Our target was an alpha/beta hydrolase, or possibly one domain of it. The site lay near its N-terminus, where a loop runs into a helix, and took in nearby strand residues and a stretch close to the C-terminus.

The target sequence: MNIVYIHGLDSKLSNDKKEILQKFGNVIAPEVDYYSNANAIESLIEKLKNEEVQVIIGSSMGGFAAYYISTALQKPALLFNPALKNRSVEQIIPSVPISAPCFKQFVLGNLDDVVNPGDTLAFISKTFNEFTEFQIHLRRGLTHNIPLDVLEEEVSSFLNNAGLDY

The binder began as this nanobody: EVQLLESGGGEVQPGGSLRLSCAASGFTFSSHGMSWYRQAPGKQREWVSEITFRGTTYYAESVKGRFTISRDNAKNTLYLQMSSLRAEDTAVYYCAKTPNDDYSESELHWGQGTLVTVKP

Backbone model:
């Protein structure tokens, strides 16, 4: 299974998190410079079309990017505290037709003080259509930081919910 | 709150050895990757080595084969065994929780560091 991980602003996928993800499949973790490339989402879609991607995972700004890449590639996504409403560095959102269901699992921290979970829920509620298929996990005690045990638990749950074996 | 206390620095002749320690508290040590950084006088802080929560090790090319990172999860302690020391290894050495995609390097918790001086 090829798992794509999209990192957030000013960061990259840590070796600790990579070791967790590697329990479930082969990890593709592109490095993204959101400051220098306002078209990072389209660039990632183009790059990832040449990969045999099964799932897309992202956190924060990477969760925002993964949300749209998931729809463009028609692959399920696991999204940690995705910055769907506001971003400190804006990105051009490519126009992608919505023509089929595409499962997304949201993991939101009730204590996230960087990405407001209420804003994320409001965004999600305004995007419903006939193809919408979500799970939303608002986790008590979770902040913007995603502990390794939460990461592993949510990846395992997500793959089961998406009907994928690893 | 995260606390990191580096120790074991000192003066050493070229080709000598030192073992640095980092006592950690305020977080679940065994659940986080740990790193060593160093800062030479007048230079930017640079990454030296990393050990993941599972014990996989990584090294900067400049220290590979000479430095060995290790951890003792029972003692919440990170180590750096330095050998074949050179003058360019002279720096203040810092330990840190390895950065992840949730937060940038600018948000790392730093200790006071420990000075290593390699005599010319």
């Amino acid at each position: 299974m090829n798992i794509v991980y999209i990192h957030g602003l000013d960061s990259k996928l840590s070796n600790d998190k990579k070791e967790i993800l590697q329990k479930f499949g082969n990890v593709i973790a592109p490095e993204v410079d959101y400051y220098s490339n306002a078209n990072a989402i389209e660039s990632l879609i183009e790059k990832l079309k040449n990969e045999e991607v099964q799932v897309i995972i992202g956190s924060s700004m990477g969760g925002f990017a993964a949300y749209y890449i998931s729809t463009a590639l028609q692959k399920p996504a696991l999204l940690f505290n995705p910055a769907l409403k506001n971003r400190s560095v804006e990105q051009i959102i490519p126009s992608v037709p919505i023509s089929a269901p595409c499962f997304k699992q949201f993991v939101l921290g009730n204590l996230d003080d960087v990405v407001n979970p209420g804003d994320t829920l409001a965004f999600i509620s305004k995007t419903f259509n006939e193809f919408t298929e979500f799970q939303i996990h608002l986790r008590r005690g979770l902040t913007h930081n995603i502990p390794l045990d939460v990461l592993e638990e949510e990846v395992s749950s997500f793959l089961n919910n998406a009907g994928l074996d690893y | 709150e995260v606390q990191l206390l580096e120790s074991g620095g000192g003066e050493v002749q070229p080709g000598g050895s030192l073992r640095l320690s980092c006592a950690a508290s305020g977080f679940t040590f065994s659940s986080h990757g740990m790193s060593w950084y160093r800062q030479a006088p007048g230079k930017q802080r640079e990454w030296v080595s990393e050990i993941t929560f599972r014990g996989t090790t990584y090294y900067a090319e400049s220290v590979k084969g000479r430095f060995t990172i290790s951890r003792d999860n029972a003692k919440n302690t990170l180590y750096l065994q330095m050998s074949s020391l050179r003058a360019e290894d002279t720096a203040v050495y810092y330990c840190a929780k390895t950065p992840n995609d949730d937060y940038s390097e600018s948000e790392l918790h730093w200790g006071q560091g420990t000075l290593v001086t390699v005599k010319p």

Every structure and binding effect here is a computed estimate that experiments would have to confirm. Numbering runs sequentially along each chain, with no antibody scheme. Each mutant was compared with the best design up to that point, which I'll call the parent sequence.

In the starting model, the binder's CDR2 lay along the target helix bearing N15, D16, E19 and I20, while its CDR3 reached toward target Y5, K12, K17 and N145.

## D101R+S104R

We began with two arginines in CDR3. Binder D101 had formed a salt bridge with target K17, a hydrogen bond to Y5 and backbone hydrogen bonds to S11 and K12, while binder S104 rested against target D10.

With both mutations, predicted affinity fell sharply. The mutant could not be placed reliably on the target. Reversing the charge beside K17 was a plausible cause, though neither mutation was tested alone.

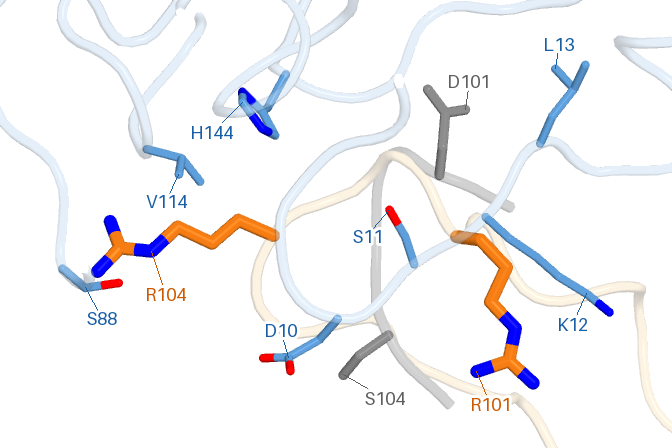
D101R+S104R near target D10, S11 and K12, with old side chains in gray, new ones in orange and target residues in blue. Throughout, dashed lines are the polar contacts of just the one model drawn; the discussion ignores those that don't recur across predictions.

## Y58Q

Next, glutamine replaced binder Y58, a CDR2 tyrosine that leaned against target N15.

This mutant was predicted to be a worse binder than the parent sequence. Its binding geometry was uncertain, but a flexible amide may have been a poor substitute for the flat ring.

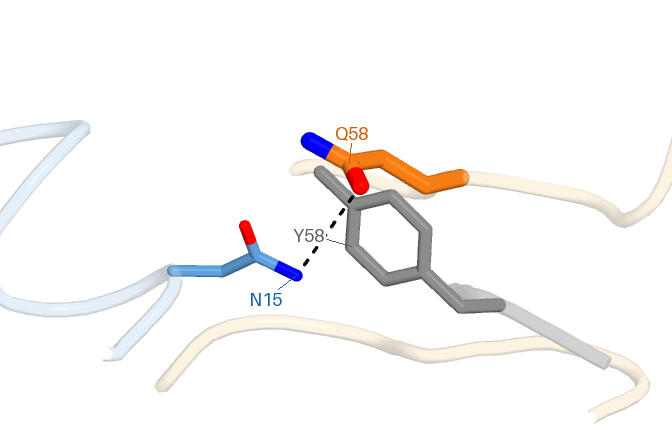
Y58Q beside target N15.

## G33E+D102F

Binder G33, in CDR1, had hydrogen-bonded through its backbone to target D16. Binder D102, in CDR3, had a salt bridge to target K17, hydrogen bonds to S59 and the I146 backbone, and contact with N145.

In G33E+D102F, the modelled interaction was greatly weakened, and no trustworthy arrangement emerged. Glutamate may have repelled D16, and phenylalanine could not pair with K17, so either could have been responsible.

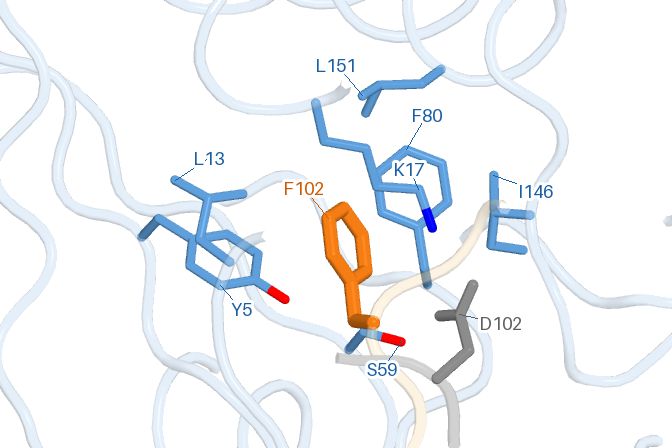
D102F among target Y5, K17, S59 and I146.

## R54L

Binder R54, in CDR2, had held its positive charge close to that of target K23. Here it became leucine.

The prediction was improved binding, and R54L entered the parent sequence. The leucine settled against target E19. The gain probably came from relieving charge repulsion, perhaps helped by the new packing.

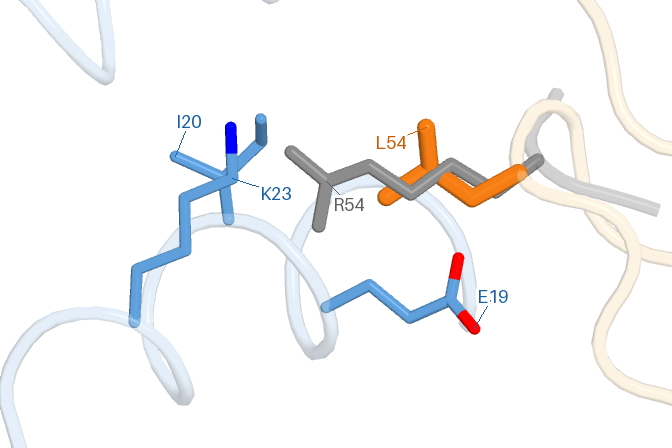
R54L with target E19, I20 and K23.

## D102L

In the new parent sequence, binder D102 still paired with target K17, but now hydrogen-bonded to Y5 and lay against K12.

Put simply, leucine here was expected to make the binder stick less tightly. It kept only the K12 contact, which suggested that packing could not make up for the carboxylate's polar bonds.

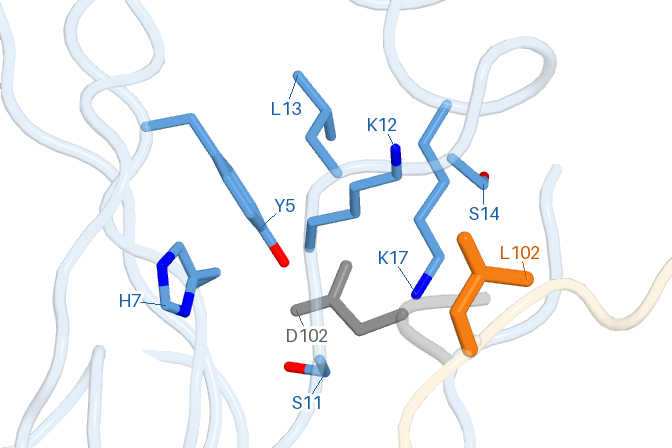
D102L near target Y5, K12 and K17.

## T56V+D102E

This mutant lengthened that same aspartate, the partner of target Y5 and K17, to glutamate. It also put valine at binder T56, a CDR2 residue hydrogen-bonded to target E19.

With this pair, computed affinity dropped a long way. Valine touched E19 but had no hydroxyl to bond with it. Glutamate kept the K17 salt bridge while trading Y5 and K12 for target S59, H144, N145 and I146. The missing hydroxyl, the longer acid or both may have been to blame.

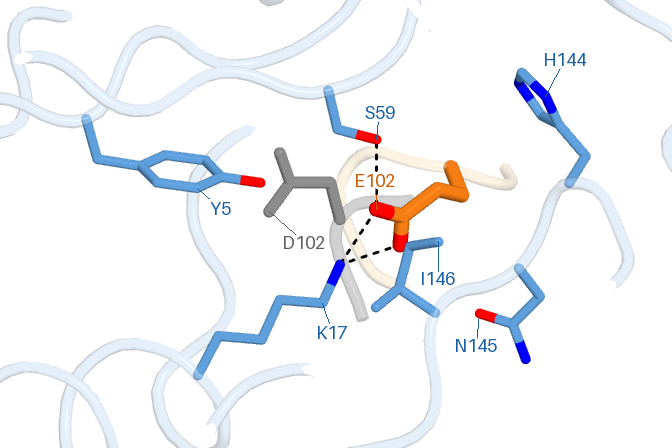
D102E with target Y5, K17, S59 and N145, the old binder laid onto the new pose.

## F53W+Y103F

Two aromatic residues changed next. Binder F53, in CDR2, had nestled against target D16, I20 and L148, with a backbone hydrogen bond to D16. Binder Y103, in CDR3, lay against target K12 and S14, bonding backbone to backbone with K12.

The mutant was a far worse predicted binder than the parent sequence, with no dependable placement. Tryptophan may have been too bulky for that patch, although I can't separate its effect from the loss of the tyrosine hydroxyl.

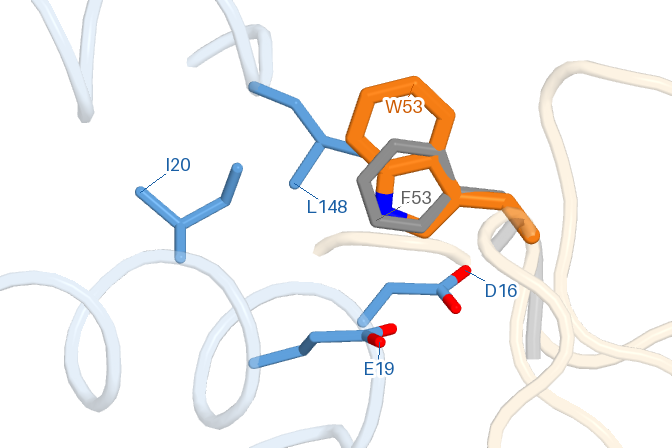
F53W against target D16, E19, I20 and L148.

## G33Y+Y58L

Here tyrosine replaced binder G33, whose backbone bonded to target D16, and leucine replaced binder Y58, the ring against target N15.

The computed interaction was severely weakened, leaving the new contacts uncertain. There may have been no room for a large side chain at position 33, and removing the ring at 58 could have added to the cost.

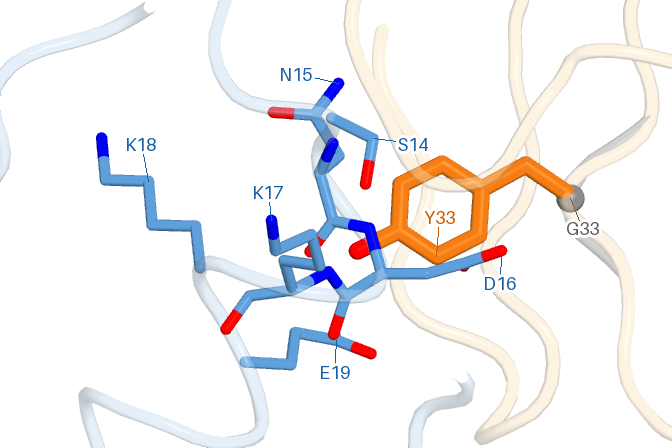
G33Y laid onto the earlier design's pose, beside target S14 through E19.

## G33Y+Y58S

The same tyrosine, facing target D16, now came with a small polar serine in place of the binder ring that met target N15.

The call was again much weaker predicted binding than the parent sequence, and the complex remained ill-defined. Both mutants fitted the idea of crowding at 33, but both also lacked the ring at 58, so neither isolated the cause.

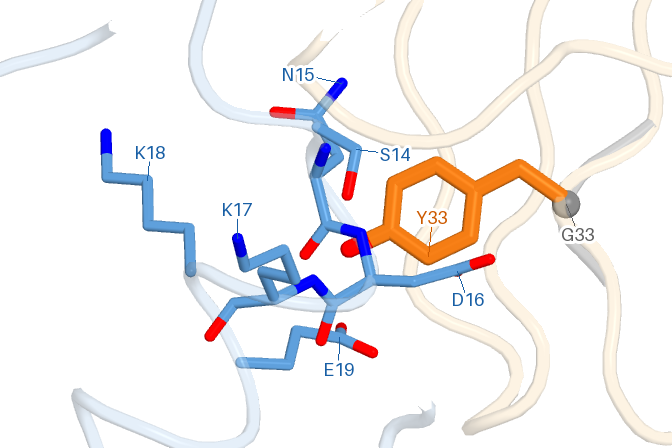
G33Y from this mutant, overlaid on the earlier design's pose near target N15, D16 and K17.

## L54S+N100D

Binder L54 had rested on target E19. Binder N100, in CDR3, had made a backbone hydrogen bond to target S14 and touched D16 and L148.

In plain terms, L54S+N100D was predicted to make the binder hold on more tightly, and both mutations joined the parent sequence. S54 hydrogen-bonded to E19, while D100 formed a salt bridge with target K17 and hydrogen bonds to the side chain and backbone of S14. Nearby, binder F53 gained contact with E19, and binder D101 gained contact with target H7 and a backbone bond with K12. Both new residues seemed well matched to their polar partners, so neither can take sole credit.

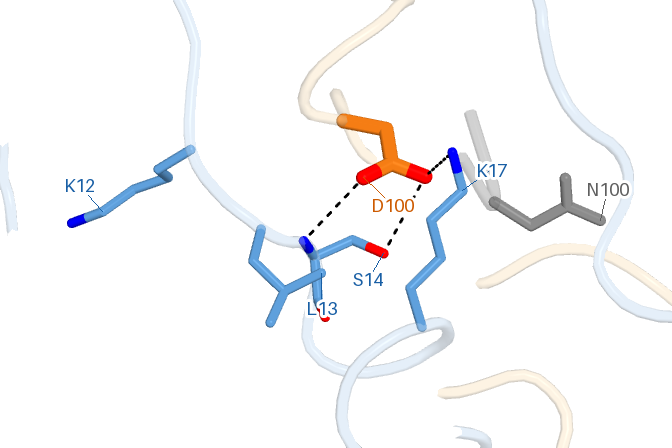
N100D with target K12, L13, S14 and K17, the old binder laid onto the new pose.

## Y58H

We returned to binder Y58, still lying against target N15, this time with histidine.

With Y58H, predicted affinity stayed about where it was, and the parent sequence kept its tyrosine. Histidine preserved the N15 contact. Set beside the glutamine result, this suggested that a flat aromatic ring was the useful feature.

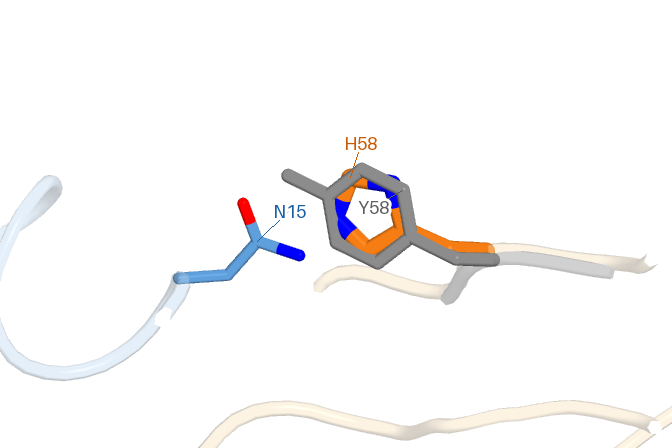
Y58H beside target N15.

## P99F

Binder P99, in CDR3, had only grazed target S14 before it became phenylalanine.

This mutant was modelled as a poorer binder than the parent sequence. The larger ring still only brushed S14. Meanwhile, binder D100 lost its hydrogen bond to the S14 backbone, and binder D102 lost its backbone bond to target N145. Proline's rigidity may have been holding those neighbours in position.

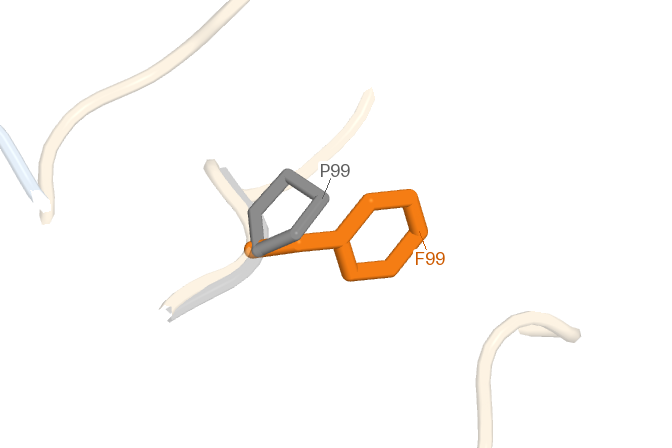
P99F, with no target residue close enough to be drawn.

## G55S

Serine then replaced binder G55, a CDR2 residue with no consistent target contact.

The predicted interaction was roughly preserved, and the mutation was not carried forward. Serine found no lasting partner either, so this position apparently tolerated a small side chain without benefiting from it.

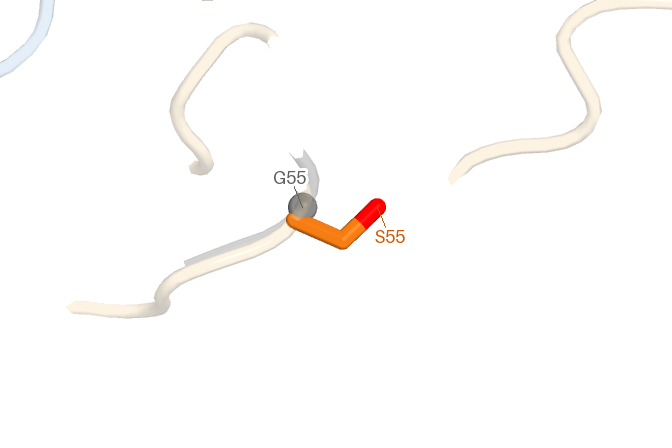
G55S, with no target residue near enough to show.

## S31K+F53M

Binder S31, in CDR1, had made only glancing contact with target L148, whereas binder F53 now lay across target D16, E19, I20 and L148.

Simply put, S31K+F53M loosened the predicted grip. Lysine remained at the fringe of L148. Methionine kept the backbone bond to D16 but packed only against L148, although binder T52 gained contact with D16. Losing the ring's broad coverage was a likely explanation, but the lysine may also have contributed.

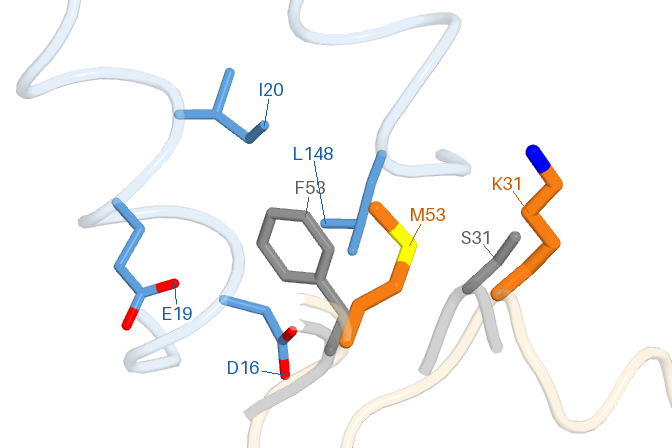
S31K+F53M with target D16, E19, I20 and L148.

## T98N

Binder T98, in CDR3, had no persistent contact with the target, and here it became asparagine.

With T98N, expected affinity fell steeply. Asparagine only skimmed target D16, but the binder shifted on the target. Its D100 lost the hydrogen bonds to target S14, and its T52 lost packing against E19. New contacts from binder E50, D101 and D102 to target N15, N145 and Y5, respectively, evidently did not compensate. Threonine may have been supporting the shape of the loop.

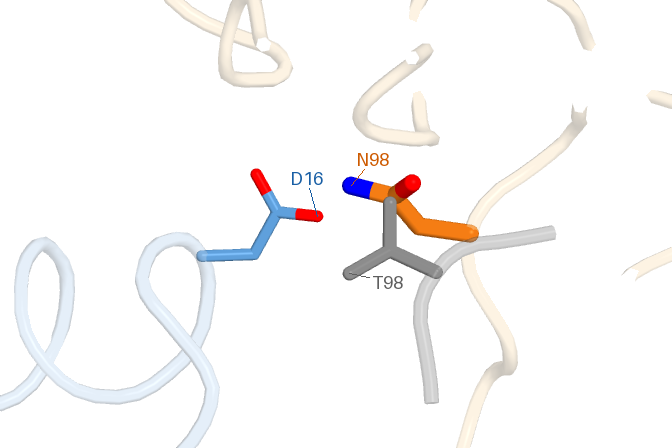
T98N near target D16.

## What the predictions favored

The best design was the L54S+N100D mutant, which differed from the start by R54S+N100D. It was predicted to bind far better than the starting nanobody, with a confidently modelled interface.

Its sequence: EVQLLESGGGEVQPGGSLRLSCAASGFTFSSHGMSWYRQAPGKQREWVSEITFSGTTYYAESVKGRFTISRDNAKNTLYLQMSSLRAEDTAVYYCAKTPDDDYSESELHWGQGTLVTVKP

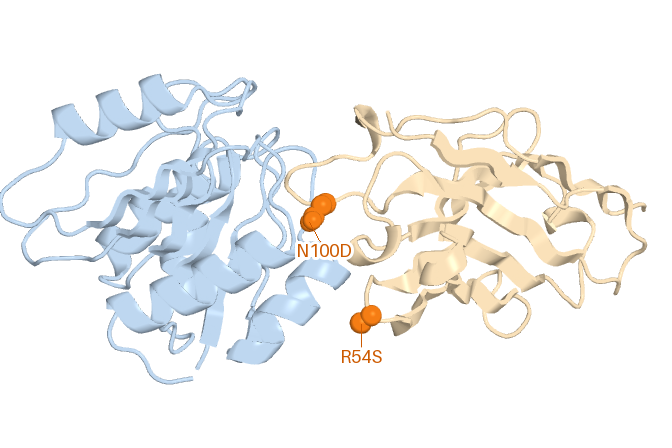
The whole final complex, with the target in pale blue, the binder in pale orange and side chains that differ from the start as orange spheres.

So what did this target want? In CDR3, the predictions favored aspartates at binder positions 100, 101 and 102, gathered around target K17 and hydrogen-bonding to S14, Y5 and the neighbouring loops. In CDR2, they favored small hydroxyl side chains at 52, 54 and 56 facing target E19, and phenylalanine at 53 over I20 and L148. Target N15 was met by a hydrogen bond from binder E50 and a ring at 58, either tyrosine or histidine.

The predictions argued against positive charge near target K23 or K17, and against hydrophobic replacements for binder D102. They also favored keeping binder G33 small against target D16, though that evidence, like the evidence for 53, 56 and 101, came only from paired mutations. And they favored leaving binder T98 and P99 alone: these hardly met the target, but probably positioned the residues that did.